Designing a minibinder for a Brassicaceae GST C-terminal domain-containing protein

Target sequence: MQWFPALRAAAITKSEDAKAKGMEEVEEGLLRLEEAFVALSKGKPFFGGEDIGLMDICFGSFLVLLKAREKLKGEKLLDESKTPSLCKWADEYLSDDTVKNVVPNVDKIAEFIGELEVKGQS

Starting binder sequence: SIETELLLEMLDSQIEIAKKVAPKNPKDKKQLEILAKALEKIKEKGENENDKDLIKLYGQYLMELIKIAEKEANN

Structure prediction before any mutation:
Amino acid sequence: MQWFPALRAAAITKSEDAKAKGMEEVEEGLLRLEEAFVALSKGKPFFGGEDIGLMDICFGSFLVLLKAREKLKGEKLLDESKTPSLCKWADEYLSDDTVKNVVPNVDKIAEFIGELEVKGQS
Amino acid sequence: SIETELLLEMLDSQIEIAKKVAPKNPKDKKQLEILAKALEKIKEKGENENDKDLIKLYGQYLMELIKIAEKEANN
Repeated sequence: MQWFPALRAAAITKSEDAKAKGMEEVEEGLLRLEEAFVALSKGKPFFGGEDIGLMDICFGSFLVLLKAREKLKGEKLLDESKTPSLCKWADEYLSDDTVKNVVPNVDKIAEFIGELEVKGQS
Repeated sequence: SIETELLLEMLDSQIEIAKKVAPKNPKDKKQLEILAKALEKIKEKGENENDKDLIKLYGQYLMELIKIAEKEANN
């Protein structure tokens, strides 16, 4: 599963075919992550169960990237019809008092992604 | 570089969350301490090495975590 490199490639490549292929890999990775979340969380809010754990923090930074790309492109990447448990997890993680006061501003991250796309298209 | 700024922003956020989250289970608390130290080391390399090395290290780190998550999901 290589959806972080695929997301990066989709942001910087000049080829529309390569962008589309990169986004397909992101979707496939999210479907696999959905399965892992269901198995690991065991009905609890987080990958770590009742409390935010290692996996939540690691995947949480990609959640910010996904949200920023959704805002920049007007797309839905984290889709309730395909990954309902990840959507619920995303709400729980981002609303946590510790997390919400620390996560990067989504608008700022969207600016970074947009700048990467401009440079990648030169 | 813009990509380095993005990765450093993500690393700073992850490090701060790992230090501030206080899980009740002592094993989970220890794992977060280890995570914070590993992320600080990756950040330190990114500040002292070129952008290509930071992107590669971060990508490899995430690939290993995804493999671990999949392995545990199958148990």

Every structure here is a model, and every binding outcome is a prediction drawn from it rather than a measurement.

Problem: How does the starting binder fare with E16Q, K24N and M63L?

Solution: The variant is predicted to bind worse, so the start remains the running best. In helix 1, Q16 still meets target V102, but N24 loses the backbone hydrogen bond to target D51. In helix 3, L63 keeps target M1 and loses Q2. Either loss could contribute.

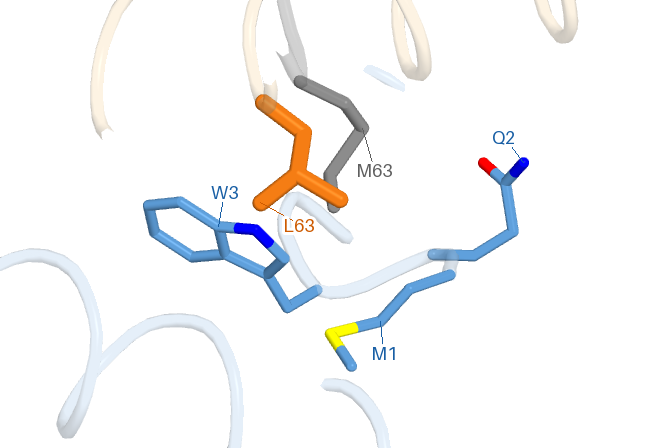
M63L beside target M1, Q2 and W3, with the old side chain gray, the new one orange and target residues blue. The close-ups each come from a single predicted structure, whose polar contacts are dashed; the description keeps to bonds found in a majority of the models.

Problem: What do I2M in helix 1 and L62M and L65V in helix 3 do?

Solution: They are predicted to be advantageous, and this variant becomes the running best. M2 stays against target F112, E115 and K119 but leaves L116. M62 gives up target F4 and only grazes C58 and S61, while the smaller V65 retains target L54 and C58 without M55. These thinner contacts do not explain the gain.

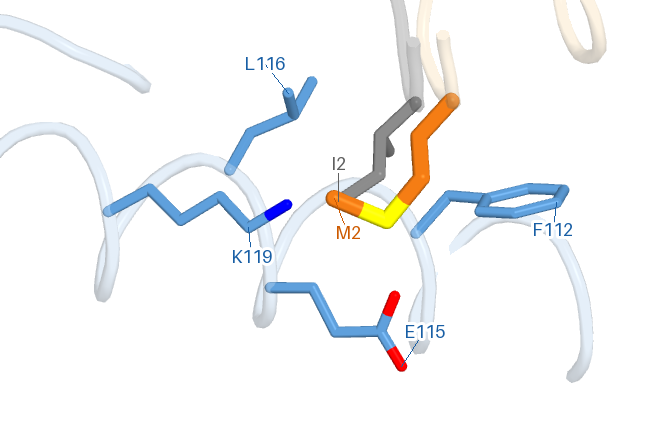
I2M with target F112, E115, L116 and K119.

Problem: How does the running best respond to E3D, E9V and I66L?

Solution: The replacements are predicted to be tolerated, but are not kept. In helix 1, the shorter D3 loses the salt bridge to target R8, and uncharged V9 loses the one to target K108. L66 keeps target F59 but not W3. New hydrogen bonds from binder K24 and N25 may compensate.

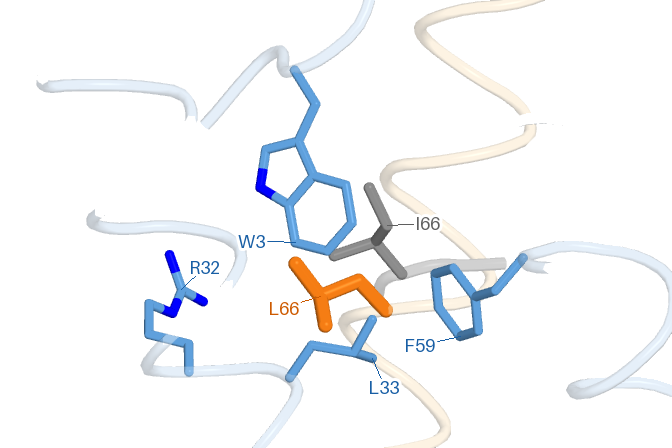
I66L near target W3, R32, L33 and F59.

Problem: What follows from V21M, L35F and E70D, one in each helix?

Solution: Predicted binding is about the same, and the running best stands. M21 covers target I52 and T98 as valine did, and F35 keeps target L54 and I57, so both sites seem to accept larger nonpolar groups. Position 70 is marginal with either acid.

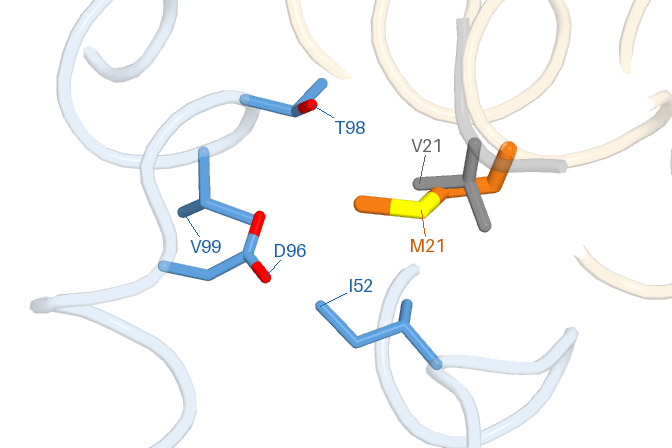
V21M among target I52, D96, T98 and V99.

Problem: What is the effect of E3Q, L32P and E70L?

Solution: This set is predicted to be severely damaging and is dropped. Q3 loses the salt bridge to target R8, though that loss was tolerated with D3. L70 only skims the target. The likelier cause is P32, which abandons target G53, L54 and I57 and, lacking a backbone amide hydrogen, may disrupt helix 2.

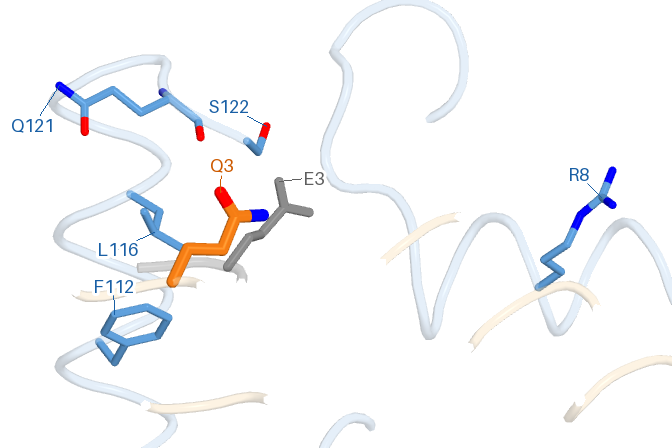
E3Q with target R8, F112, L116, Q121 and S122.

Problem: How do S13D in helix 1 and D28N in helix 2 change the picture?

Solution: The pair is predicted to bind better and gives the new running best. D13 keeps target V102 but leaves P104. Where D28 merely brushed target G48, N28 hydrogen-bonds to the backbone of target G48, D51 and I52. A neutral amide that can donate hydrogen bonds plausibly suits this acidic loop, although neither replacement is tested alone.

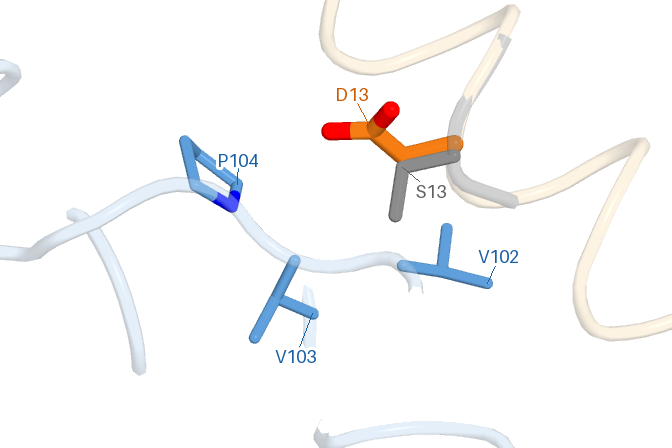
S13D beside target V102, V103 and P104.

Problem: What happens with M10I, L35G and K52D?

Solution: Little change is predicted, and none is carried forward. In helix 1, I10 trades target S61 and L65 for F4, remaining in nonpolar company. G35 surrenders most of leucine's contact with target L54 and I57, suggesting that this side chain is dispensable. Binder position 52 has no lasting target contact with either charge.

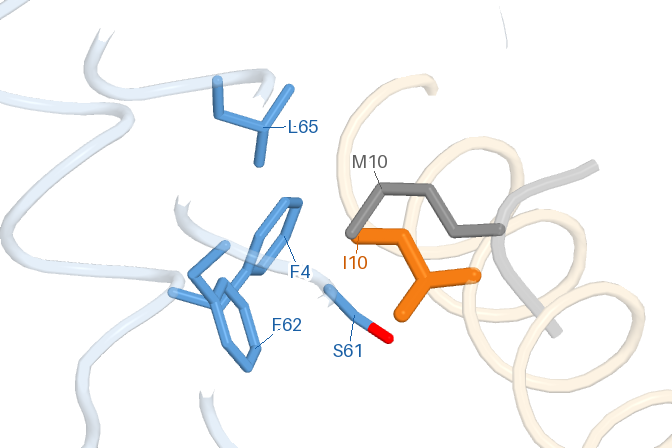
M10I among target F4, S61, F62 and L65.

Problem: Where do M2S, I17L and the loop replacement N25E lead?

Solution: Binding is predicted to be far worse, so the running best is unchanged. Small, polar S2 reaches target L116 but loses F112, E115 and K119. E25 loses a hydrogen bond to the target I52 backbone and puts negative charge beside target D51. Both are plausible causes, whereas L17, in helix 1, adds target Y93 and T98 to its contacts.

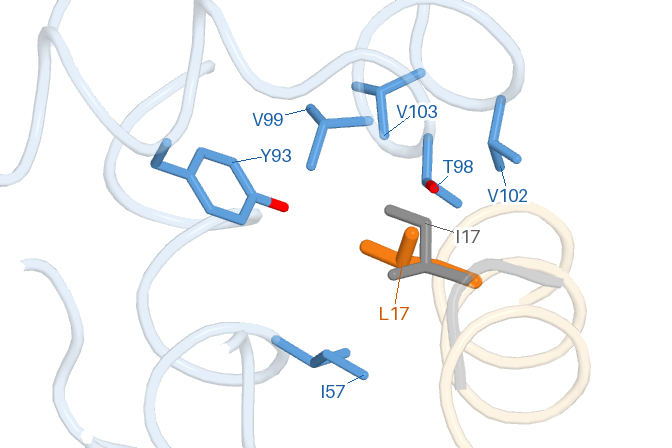
I17L with target I57, Y93, T98, V99, V102 and V103.

Problem: How does the binder take Q14V in helix 1 and A69P in helix 3?

Solution: The variant is predicted to bind far worse and is discarded. The model cannot place it reliably, so its contacts are unknown. Valine cannot reproduce the Q14 side chain's hydrogen bond to target S61, and proline may distort the helix where A69 met target M55.

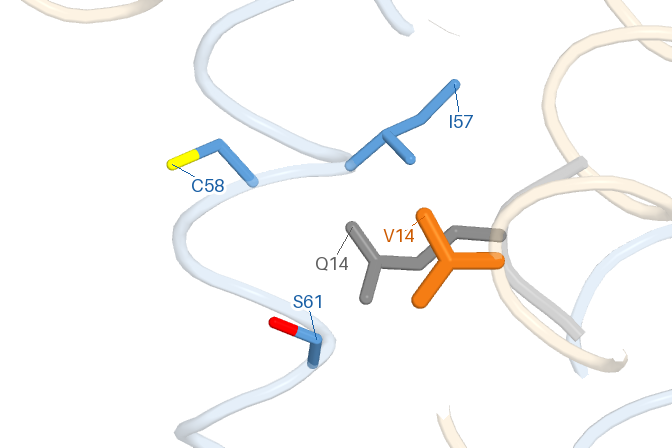
Q14V near target I57, C58 and S61.

Problem: What about M2I, Q14T and V65I?

Solution: These are predicted to be strongly damaging and are not kept. I2 loses target K119. T14 still touches target S61, but loses the hydrogen bond and the contact with I57, probably because it is too short. I65 retains target L54 and C58 but loses M55 and F59, so the blame may be shared.

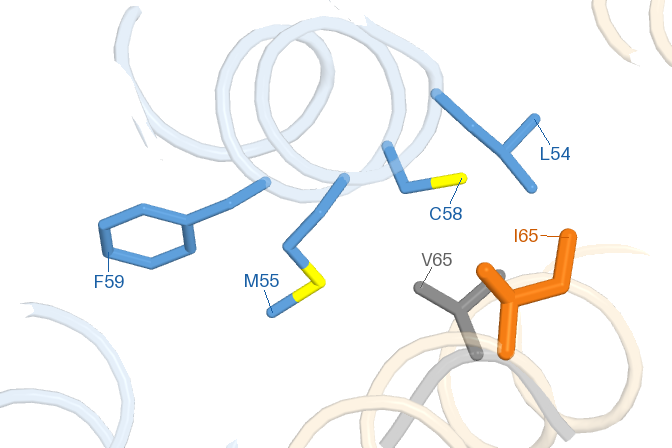
V65I with target L54, M55, C58 and F59.

Problem: What comes of M63V and E72L, both in helix 3?

Solution: Much worse binding is predicted, and the running best stays. Position 63 only grazes target M1 before and after, while L72 sits more firmly against target L40. These contacts do not explain the drop. Valine's poor fit to helices might matter, as might contacts lost elsewhere with target F4, R8 and L54.

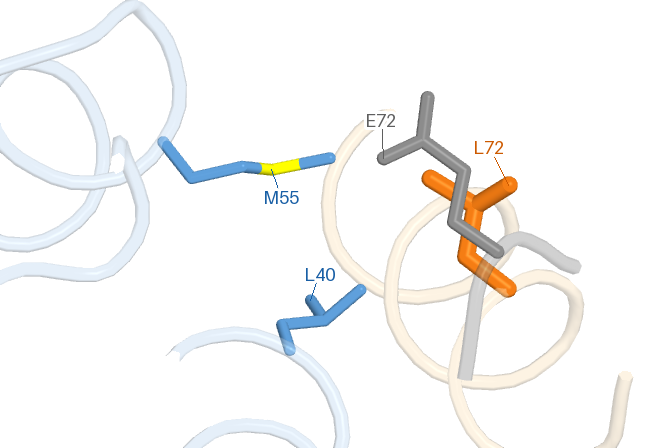
E72L beside target L40 and M55.

Problem: How do I55F and E70N, also in helix 3, fare?

Solution: The pair is predicted to bind far worse and is set aside. F55 rests against target R8, which isoleucine only brushed, and position 70 has no stable contact in either model. Binder E3 loses packing with target R8, and binder L7 with target F4, but the cause remains unclear.

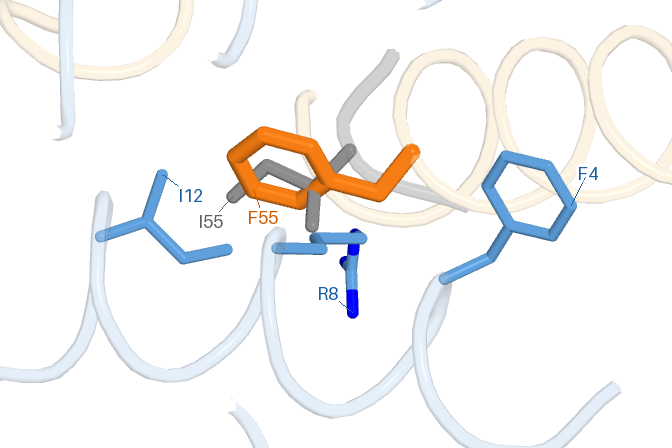
I55F with target F4, R8 and I12.

Problem: What results from N28K, Y58F and I68M?

Solution: The combination is predicted to be highly damaging and goes no further. K28 keeps the hydrogen bond to the target G48 backbone but loses those to D51 and I52. In helix 3, F58 gains target F62 but lacks the hydroxyl that bonded to target S61, and M68 leaves target M55. The lost hydrogen bonds are a reasonable suspect.

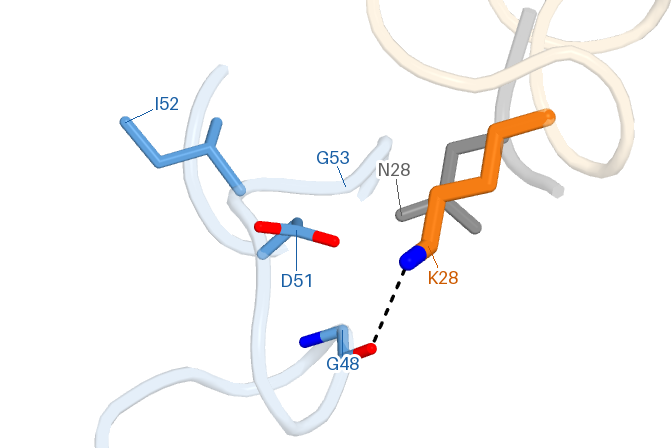
N28K beside target G48, D51, I52 and G53.

Problem: What is the outcome of M10R and, in helix 2, K27L?

Solution: The variant is predicted to bind much worse and is dropped. R10 loses target S61 and brings a charge against nonpolar target L65, while L27 forfeits only a faint touch on target G48. Since isoleucine was tolerated at position 10, a poorly accommodated charge is a likely explanation.

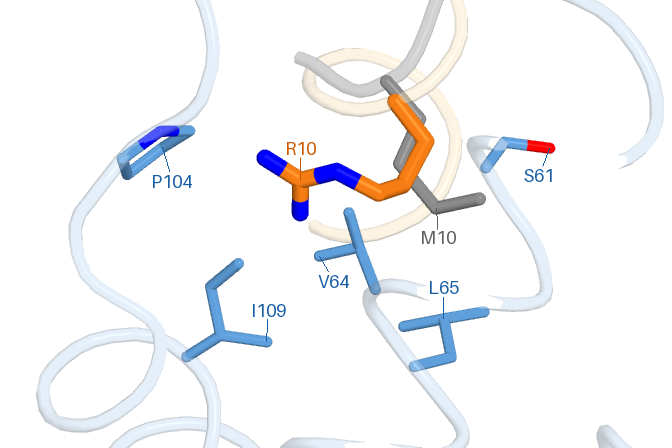
M10R among target S61, V64, L65, P104 and I109.

Problem: How does the binder do with I17L, V21Y and I66M?

Solution: The trio is predicted to be advantageous and becomes the running best. L17 adds target T98 to I57, V99 and V102. Y21 keeps target I52 and T98, and its hydroxyl bonds to target D96. Flexible M66 extends beyond target M1 and F59 to W3, R32 and L33. All three may help, and the earlier loss with I17L now seems more likely due to M2S or N25E.

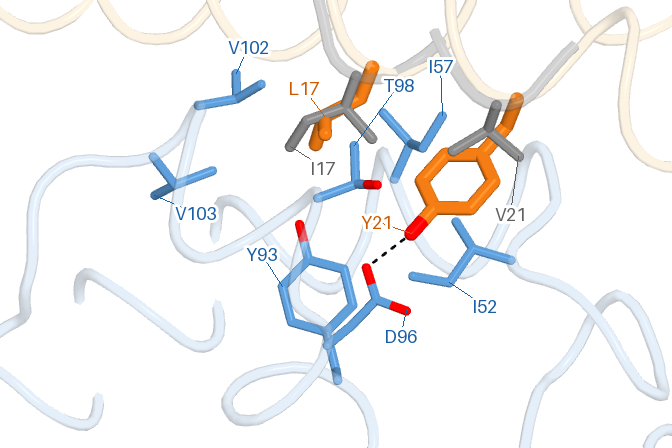
I17L and V21Y with target I52, I57, Y93, D96, T98, V102 and V103.

Problem: What do K24R, N25S and E70D bring?

Solution: They are predicted to be tolerated, leaving the running best in place. R24 gains a hydrogen bond to target T98, while S25 loses one to target D51, perhaps an even trade. D70 preserves the salt bridge that E70 makes with target R32 in this design.

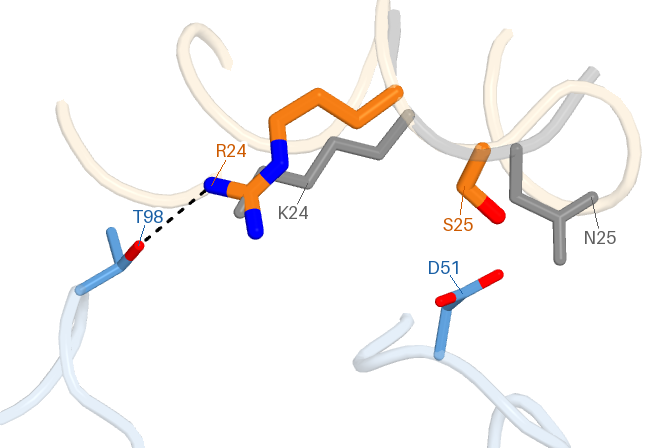
N25S and K24R near target D51 and T98.

Problem: What is the effect of Y21S with I55F?

Solution: Predicted binding hardly changes, and neither is adopted. S21 loses the hydrogen bond to target D96 and most contact with I52 and T98, while F55 adds target F4 to R8. These effects may cancel. Either way, phenylalanine at position 55 is not always harmful.

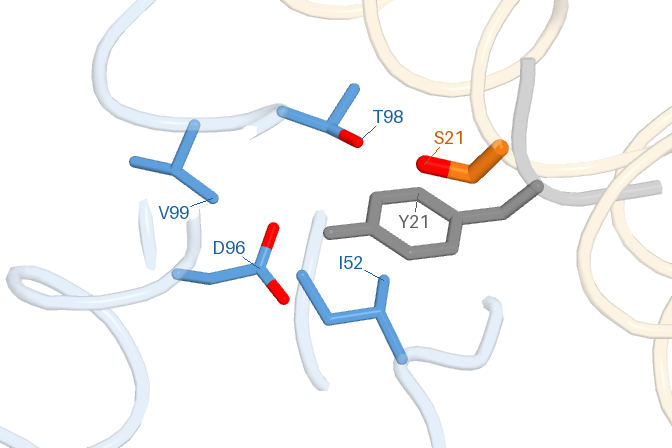
Y21S with target I52, D96, T98 and V99.

The overall best carries I2M, S13D, I17L, V21Y, D28N, L62M, L65V and I66M, and is predicted to bind far better than the start, with a confidently modeled interface.

Final binder sequence: SMETELLLEMLDDQIELAKKYAPKNPKNKKQLEILAKALEKIKEKGENENDKDLIKLYGQYMMEVMKIAEKEANN

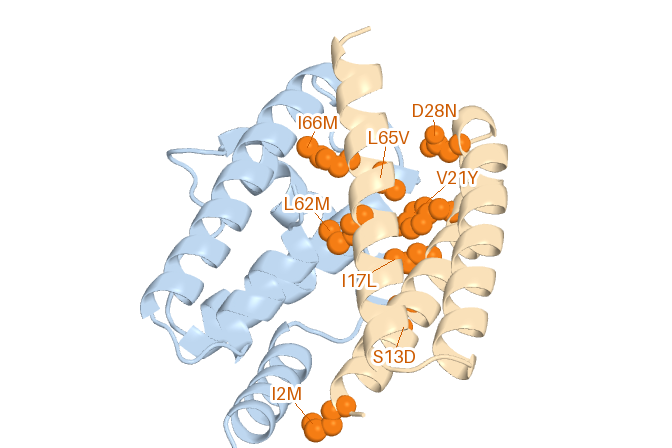
The whole final complex, with the target pale blue, the binder pale orange and side chains that differ from the start as orange spheres.

The predictions favor nonpolar side chains along binder helices 1 and 3: methionine at 2 against target F112, methionine or isoleucine at 10, leucine at 17 against target I57, V99 and V102, and M62, V65 and M66 over the patch around target W3, F4, C58 and F59. They also favor well-placed hydrogen bonds, from binder Q14 and Y58 to target S61 and from binder N28 to the target loop backbone at G48. Binder Y21 reaches target D96 but appears replaceable, and binder positions 9, 35 and 52 seem permissive.

Because replacements came in groups, the cautions are inferences. The predictions disfavor proline at helical binder positions 32 and 69, short side chains at 14, serine at 2, arginine at 10, an acid at 25 beside target D51, and giving up N28, Y58 or M63.